Editing a nanobody against the Encephalitozoon CutA homolog

Our target was the probable divalent-cation tolerance protein CutA homolog from Encephalitozoon.

Target sequence: MKRPFAVSVTYPTRESAEESSCELVRRRLAACCQISEITSIYFWKEAIVKETEYKLIAKTFSSLFAGIQEFVAGSHPYEVPEITGMEMHLASRQYLEWMNSCVDDTGQAPNTRQ

Starting nanobody, numbered sequentially rather than by an antibody scheme: QVQLQESGGGLVQAGGSLRLSCAASGRSISRLIMGWYRQAPGKERELVATISILGYGRYADSVRGRFTIARDNAKNTVYLQMNSLNPEDTAVYYCNALRYKFGPSDYYQYWGQGTQVTVSS

The predicted pose of the binder on its target:
């Protein structure tokens, strides 16, 4: 059963996050993409580094995660990008109806029959 | 390892056009952010244009509308079409490739040797 999902992907630049966001919406893989500037703190070469990154949050459904993952993996500037999914256990009914109207979640490539 | 070789530079009259090419080897450019930089005598190297993995071009203000960056992943080559050239465009032009692995700290940059563009008045 499809469930509302938020997919998180992190980018090195705002422009790359925006490009992917536009494509996800254009391909009807997400109803909406939101971008925020974040600070990532982690170990790199035995030191703690602080880096600016851009987090893309795609509002979508669980049935579309595989398609989003395939698109992101094939187009992302990072060779090993952060791609994570979080289920929305609660969301307002009208928002879910709007999200569902924005996506194509058949799970099949719609043009394979031509 | 990525090796980059620029070509197509030369002497051109103001108002003329040139097309620069950057042939890459050692790795496909399909997963790389590609770009062109330039350095005029006595000046610092400056960004001219970049092209994203998805094919979106971005340009310095000084060249917007006159220059077009394009990628041909099948030929492993990036181009810079330069139109309406003026003497201020005179510089050595460098091809650049940017490769990220895990995150923003895990990156490599590769540079070509440069090609001279001279625009006479």
């Amino acid at each position: 059963m499809k469930r509302p999902f938020a997919v998180s992907v992190t980018y090195p630049t705002r422009e790359s996050a925006e490009e992917s966001s536009c494509e996800l919406v254009r391909r009807r893989l997400a109803a909406c993409c939101q971008i925020s500037e974040i600070t990532s703190i982690y170990f790199w070469k035995e030191a703690i580094v602080k880096e600016t990154e851009y987090k893309l949050i795609a509002k979508t459904f669980s049935s579309l995660f595989a398609g989003i993952q395939e698109f992101v993996a094939g187009s992302h500037p990072y060779e090993v990008p952060e791609i994570t999914g979080m289920e929305m256990h609660l969301a307002s009914r009208q928002y879910l109806e709007w999200m569902n109207s924005c996506v194509d979640d058949t799970g099949q490539a719609p043009n394979t029959r031509q | 390892q990525v090796q980059l070789q620029e070509s197509g530079g030369g002497l051109v009259q103001a108002g003329g056009s040139l097309r620069l090419s950057c042939a890459a080897s050692g790795r496909s450019i399909s997963r790389l952010i590609m770009g062109w930089y330039r350095q005029a005598p006595g000046k610092e190297r400056e960004l001219v244009a970049t092209i994203s993995i998805l094919g979106y071009g971005r340009y310095a203000d000084s060249v917007r509308g006159r220059f077009t960056i394009a990628r041909d992943n099948a030929k492993n080559t990036v181009y810079l079409q330069m139109n309406s050239l003026n003497p201020e465009d005179t510089a050595v032009y460098y091809c650049n490739a940017l490769r990220y692995k895990f995150g923003p700290s895990d990156y490599y940059q590769y540079w070509g040797q440069g090609t001279q563009v001279t625009v006479s008045s």

No affinity experiments stand behind what follows; the structures and outcomes are all predictions.

We began with I53Y in CDR2, and the modelled interaction got much weaker. Isoleucine had rested against the target's S75 and P77, whereas the tyrosine variant could not be placed reliably. The ring may have been too large, though we had no contacts to confirm that. The starting design remained the parent, meaning the best design so far, on which each step was built.

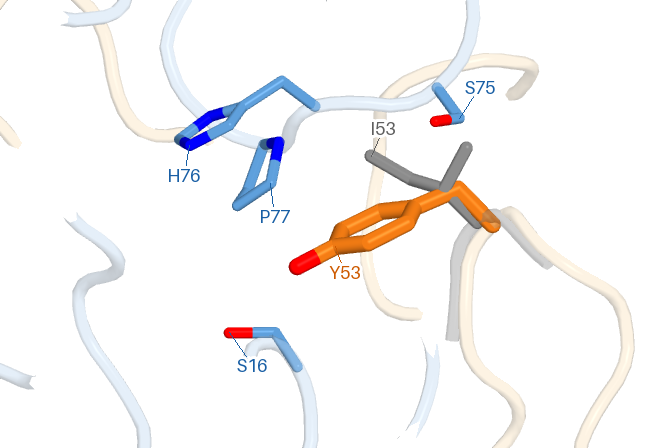
I53Y near target S75, H76 and P77, with the old side chain in gray, the new one in orange and target residues in blue. The close-ups each come from a single predicted structure, whose polar contacts are dashed; a bond that most other predictions lack is treated as absent in the text.

The next step, D106V in CDR3, was predicted to be harmful. Valine still lay against target W44, but the binder's P104 lost target Y42 and Y78, and its S105 lost a backbone hydrogen bond to Y42. The edit seems to have disturbed the neighbouring stretch of loop.

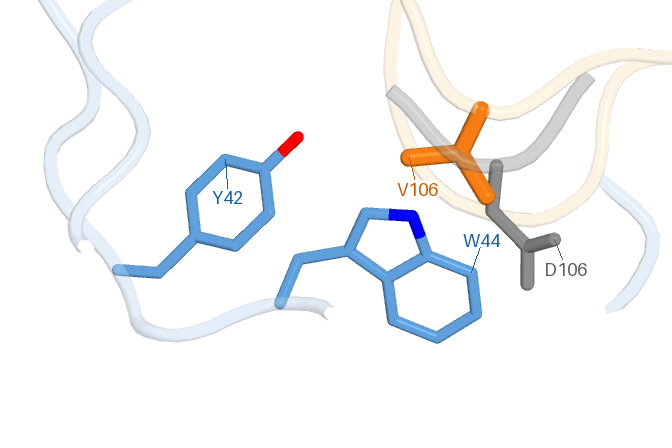
D106V beside target Y42 and W44.

One position back, S105Y weakened the modelled interaction. Serine had hydrogen-bonded to target Y42 and E51, and through its backbone to Y42 and W44. Tyrosine leaned on target W44, V49 and E51 but made none of those bonds, apparently a poor exchange.

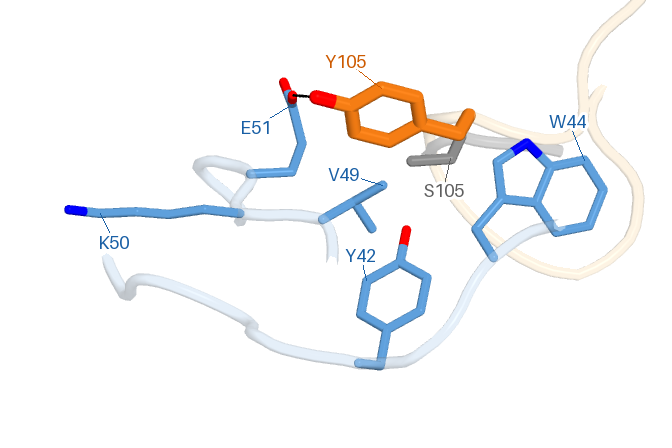
S105Y among target Y42, W44, V49 and E51.

In CDR2, S52I was predicted to be harmful. It traded serine's hydrogen bond to target E19 for packing against E15, S16 and E19 on the target helix. The backbones of binder L54 and G55 gained bonds to E19, while binder R58 lost its salt bridge there and binder Y56 lost its bond to target E23. Possibly the branched side chain was too bulky for the loop to settle fully.

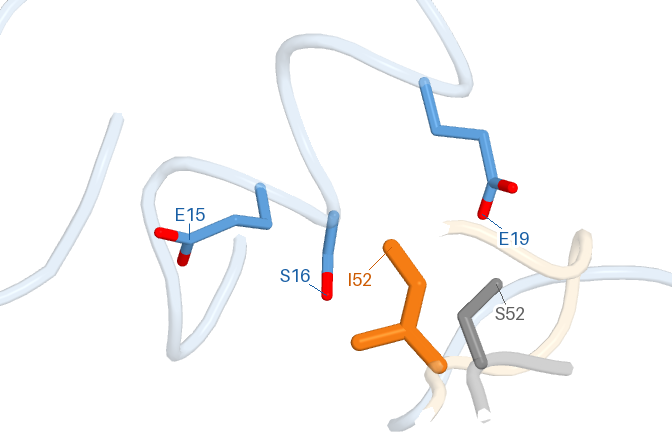
S52I facing target E15, S16 and E19.

With S52A at the same position, the modelled interaction got stronger. Alanine touched the same three target residues, and now the backbones of binder I53, L54 and G55 all bonded to E19. The R58 and Y56 links broke just as with isoleucine, so those losses alone could not explain the previous result; binder R31 also lost a bond to target Y78. Backbone NH groups make good partners for a carboxylate, and a small methyl probably let the loop close around it. This design became the parent.

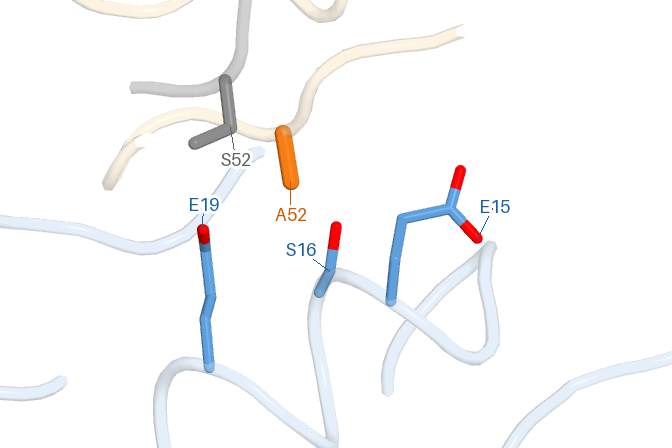
S52A facing target E15, S16 and E19.

Y100F in CDR3 was predicted to be harmless, with no clear gain. Both rings sat against target P12, P77 and Y78, suggesting that the hydroxyl contributed little. The parent kept its tyrosine.

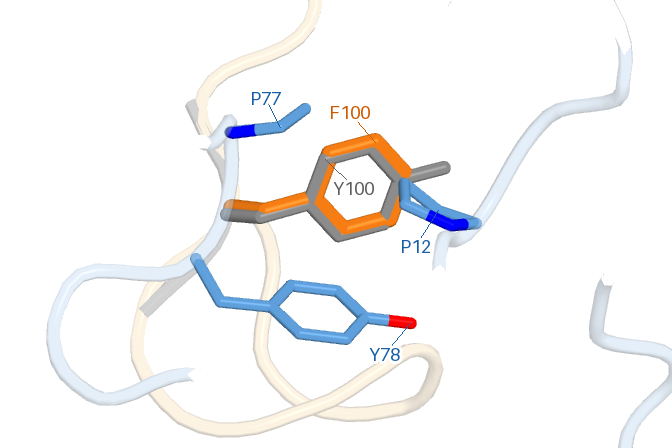
Y100F against target P12, P77 and Y78.

A52L and I53T in CDR2 came together with R99K in CDR3, and the modelled interaction got weaker. Leucine kept alanine's partners, and lysine kept the salt bridge to target E79. Threonine bonded to the backbone of target S75, but gave up isoleucine's packing and its backbone bond to target E19. Binder I33 also left target P77. Lost nonpolar contact was a plausible cause, though no single edit could be blamed.

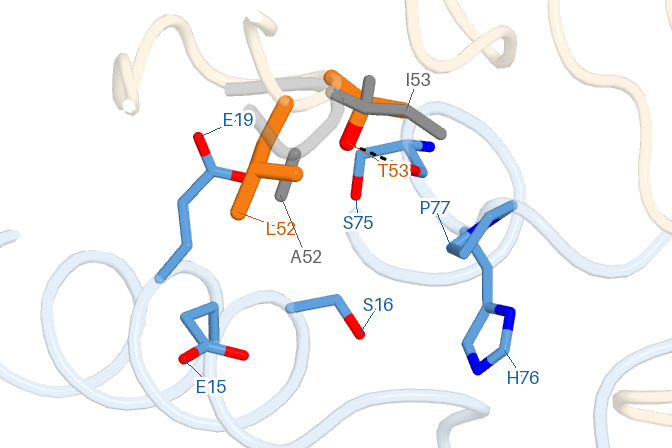
A52L and I53T near target E15, E19, S75 and P77.

The combination of G55I in CDR2 with Y100P and P104L in CDR3 was predicted to be very harmful. In the parent, the glycine's backbone bonded to target E19, the tyrosine covered target P12, P77 and Y78, and the proline met target Y42, E51 and E53. The variant had no trustworthy binding geometry. Each edit added or removed a glycine or proline, so the loops may have changed shape.

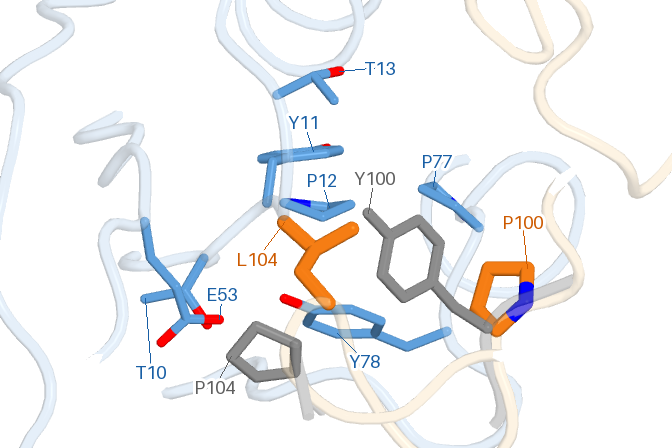
P104L and Y100P, with the variant laid onto the earlier design's pose, near target P12, E53, P77 and Y78.

Next came R31D in CDR1 with A52Y and L54W in CDR2, and the modelled interaction became far weaker. Again there was no dependable placement to inspect. Arginine had bonded to the backbone of target A73 and H76, a donor role that aspartate cannot fill, and two large rings may have crowded the target helices. These effects could not be separated.

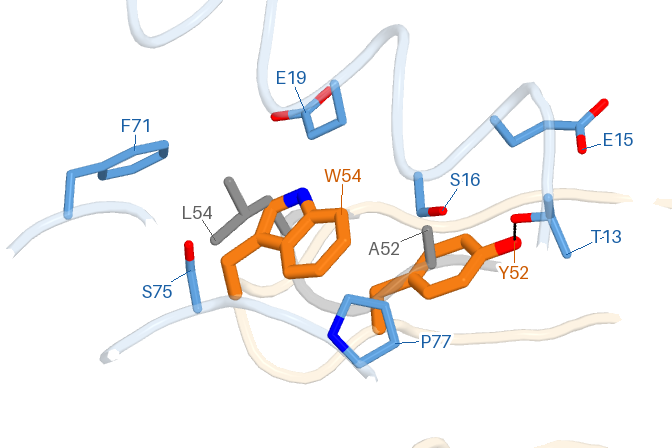
L54W and A52Y near target E15, S16, E19, F71 and S75.

A52S and R58H in CDR2, with K101L in CDR3, were predicted to be strongly harmful as a set. Serine and histidine both hydrogen-bonded to target E19, and the backbone bonds from binder positions 53 to 55 disappeared. Leucine kept the main-chain pairing with target E79 and added one with V80. Side chains had apparently displaced the backbone around E19, although the three edits were not separated here.

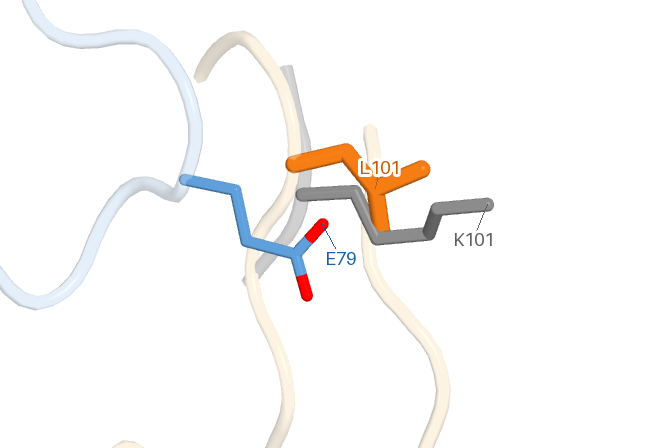
K101L beside target E79.

G55D alone made the modelled interaction much weaker. Glycine's backbone bond to target E19 gave way to a glancing contact, and binder A52 came off target E15. An acid next to a glutamate invites repulsion, and this CDR2 turn may also have needed glycine's flexibility.

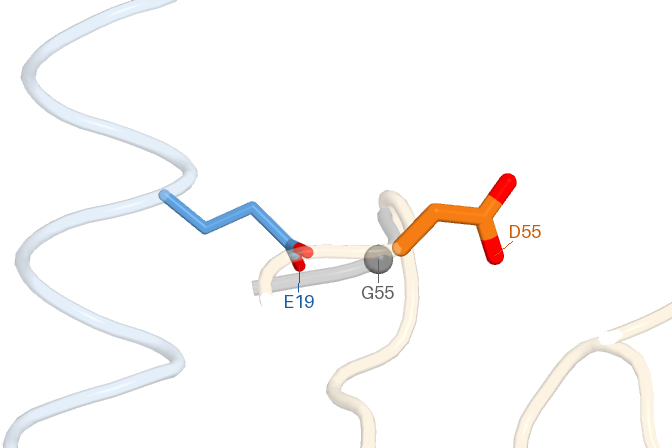
G55D beside target E19.

T50S and Y56G in CDR2, together with F102L in CDR3, were predicted to be harmless. Position 50 lost its hydrogen bond to target E15. Position 56 lost its packing along the target helix but kept its backbone bond to E19, and leucine took over phenylalanine's contact with target V80. Either the lost contacts mattered little or something offset them, perhaps a new backbone bond from binder S105 to target W44. The parent was unchanged.

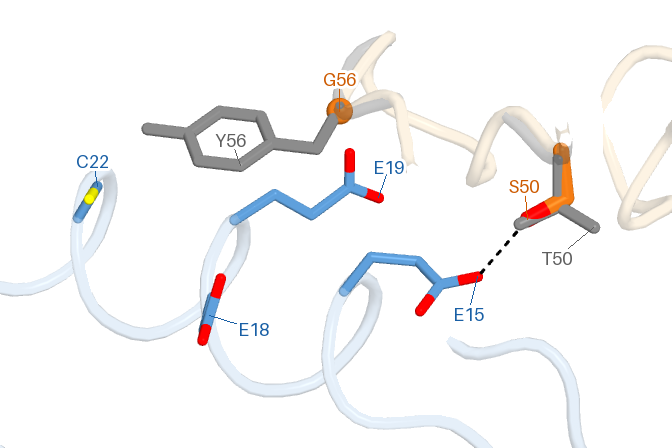
Y56G and T50S near target E15, E18, E19 and C22.

With L54A in CDR2, the modelled interaction weakened sharply. Leucine had nestled among target E19, F71 and S75, whereas alanine only grazed S75. The backbone bonds from binder positions 53 and 54 to E19 went too, suggesting that leucine both filled a hydrophobic spot and held the loop in place.

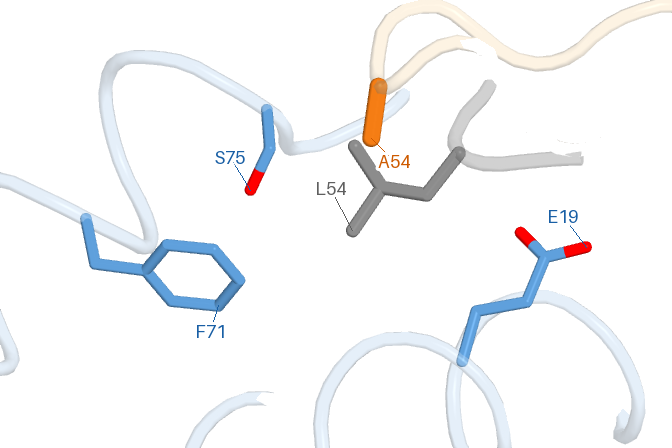
L54A among target E19, F71 and S75.

G103K in CDR3 was predicted to be very harmful. Glycine had only brushed target Y78, while lysine lay against target Y42 and formed a salt bridge with target E53. Binder P104 lost Y42, but the contacts hardly explained so large a drop. Perhaps the loop needed a conformation that glycine adopts easily.

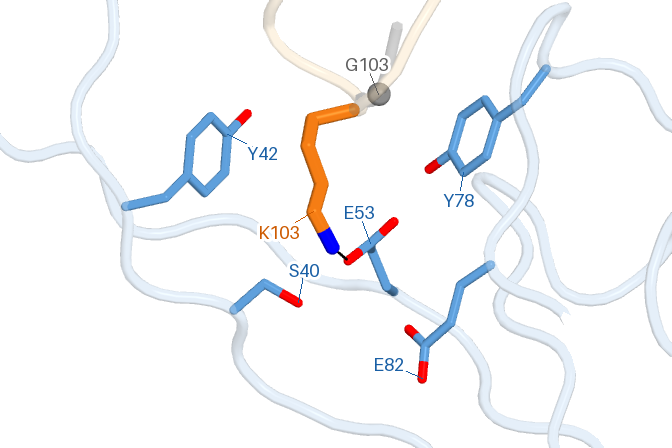
G103K near target Y42, E53 and Y78.

Y100H gave a weaker modelled interaction. Histidine kept target P12 and Y78 but lost P77. Since phenylalanine had been tolerated, this proline-rich patch probably preferred a larger, less polar ring than histidine's.

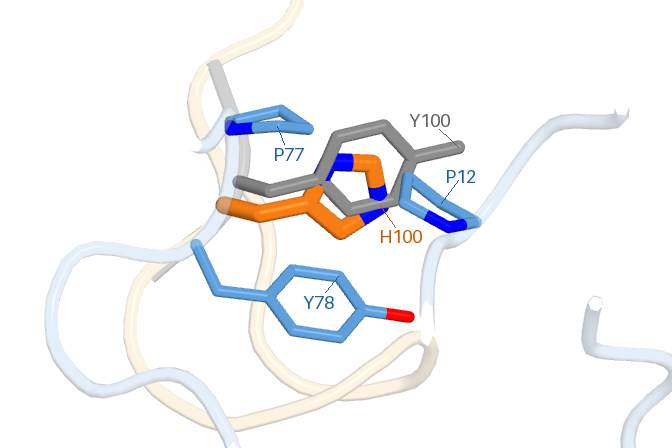
Y100H against target P12, P77 and Y78.

The step combining R31K, L54F and R58H was predicted to be harmful. Lysine touched target G74 but lacked arginine's bonds to the target backbone. Phenylalanine kept leucine's partners and added target E23, histidine bonded to target E15, and binder I53 shifted from target S75 to H76. The missing arginine bonds may have outweighed the gains, though none of these edits was tested alone.

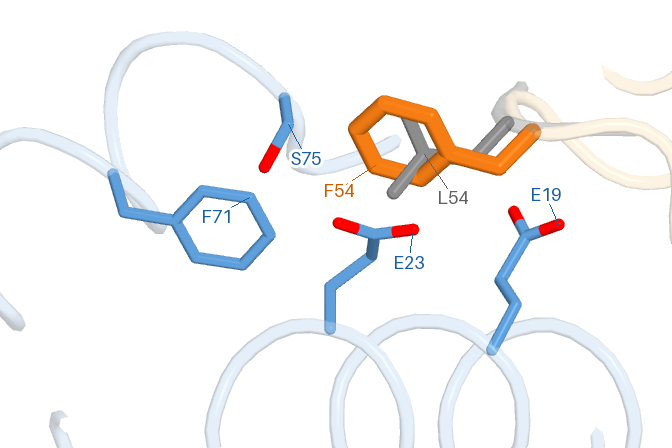
L54F among target E19, E23, F71 and S75.

Then came I53L and Y56F in CDR2 with Y100F in CDR3, and the modelled interaction got stronger. Leucine added target H76 to its contacts with S75 and P77. Binder F56 left target E15 and reached C22, keeping E18 and E19, while binder F100 retained tyrosine's partners. Binder R31 gained a bond to the backbone of target G74. Because Y100F alone had changed little, improved CDR2 packing seemed the likelier cause, but neither edit there could take individual credit. All three were carried forward.

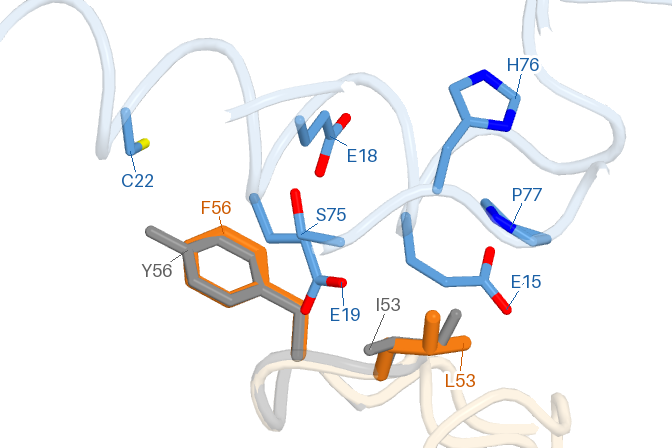
Y56F and I53L near target E18, E19, C22, S75, H76 and P77.

That design, carrying S52A, I53L, Y56F and Y100F, was the best overall. Its modelled interaction was much stronger than the starting design's, and its interface was predicted with confidence.

Final sequence: QVQLQESGGGLVQAGGSLRLSCAASGRSISRLIMGWYRQAPGKERELVATIALLGFGRYADSVRGRFTIARDNAKNTVYLQMNSLNPEDTAVYYCNALRFKFGPSDYYQYWGQGTQVTVSS

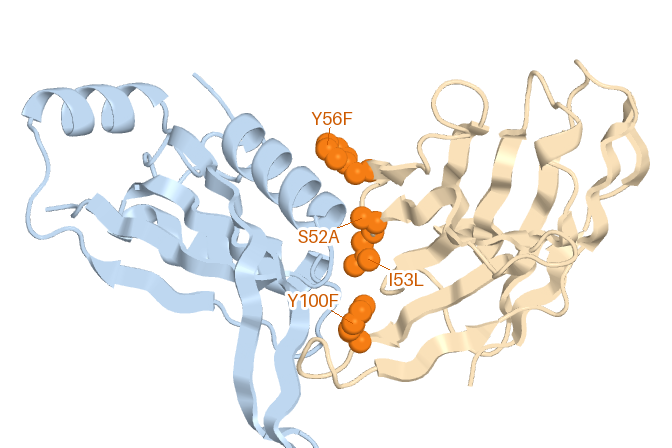
The whole final complex, with the target in pale blue, the binder in pale orange and side chains that differ from the start as orange spheres.

So what did this target want? In CDR2, the predictions favored a backbone wrapped around target E19, with a small alanine at 52, leucine at 54 reaching target F71, and glycine at 55. Leucine at 53 and phenylalanine at 56 did well together, although the ring at 56 was dispensable in one combination.

Along the target's stretch from A73 to V80, the favored design offered arginine at 31 to bond with the backbone, a positive charge at 99 for target E79, and a six-membered aromatic ring at 100. Further along CDR3, the predictions favored keeping binder G103, S105 and D106, with the serine bonding to target Y42, W44 and E51.

They argued against bulk at binder position 52, tyrosine at 53 or 105, a shortened side chain at 54, histidine at 100, and charged replacements for the glycines at 55 and 103. Here, preserving the loops' backbone bonds and shape appeared to count for more than adding a new side-chain contact.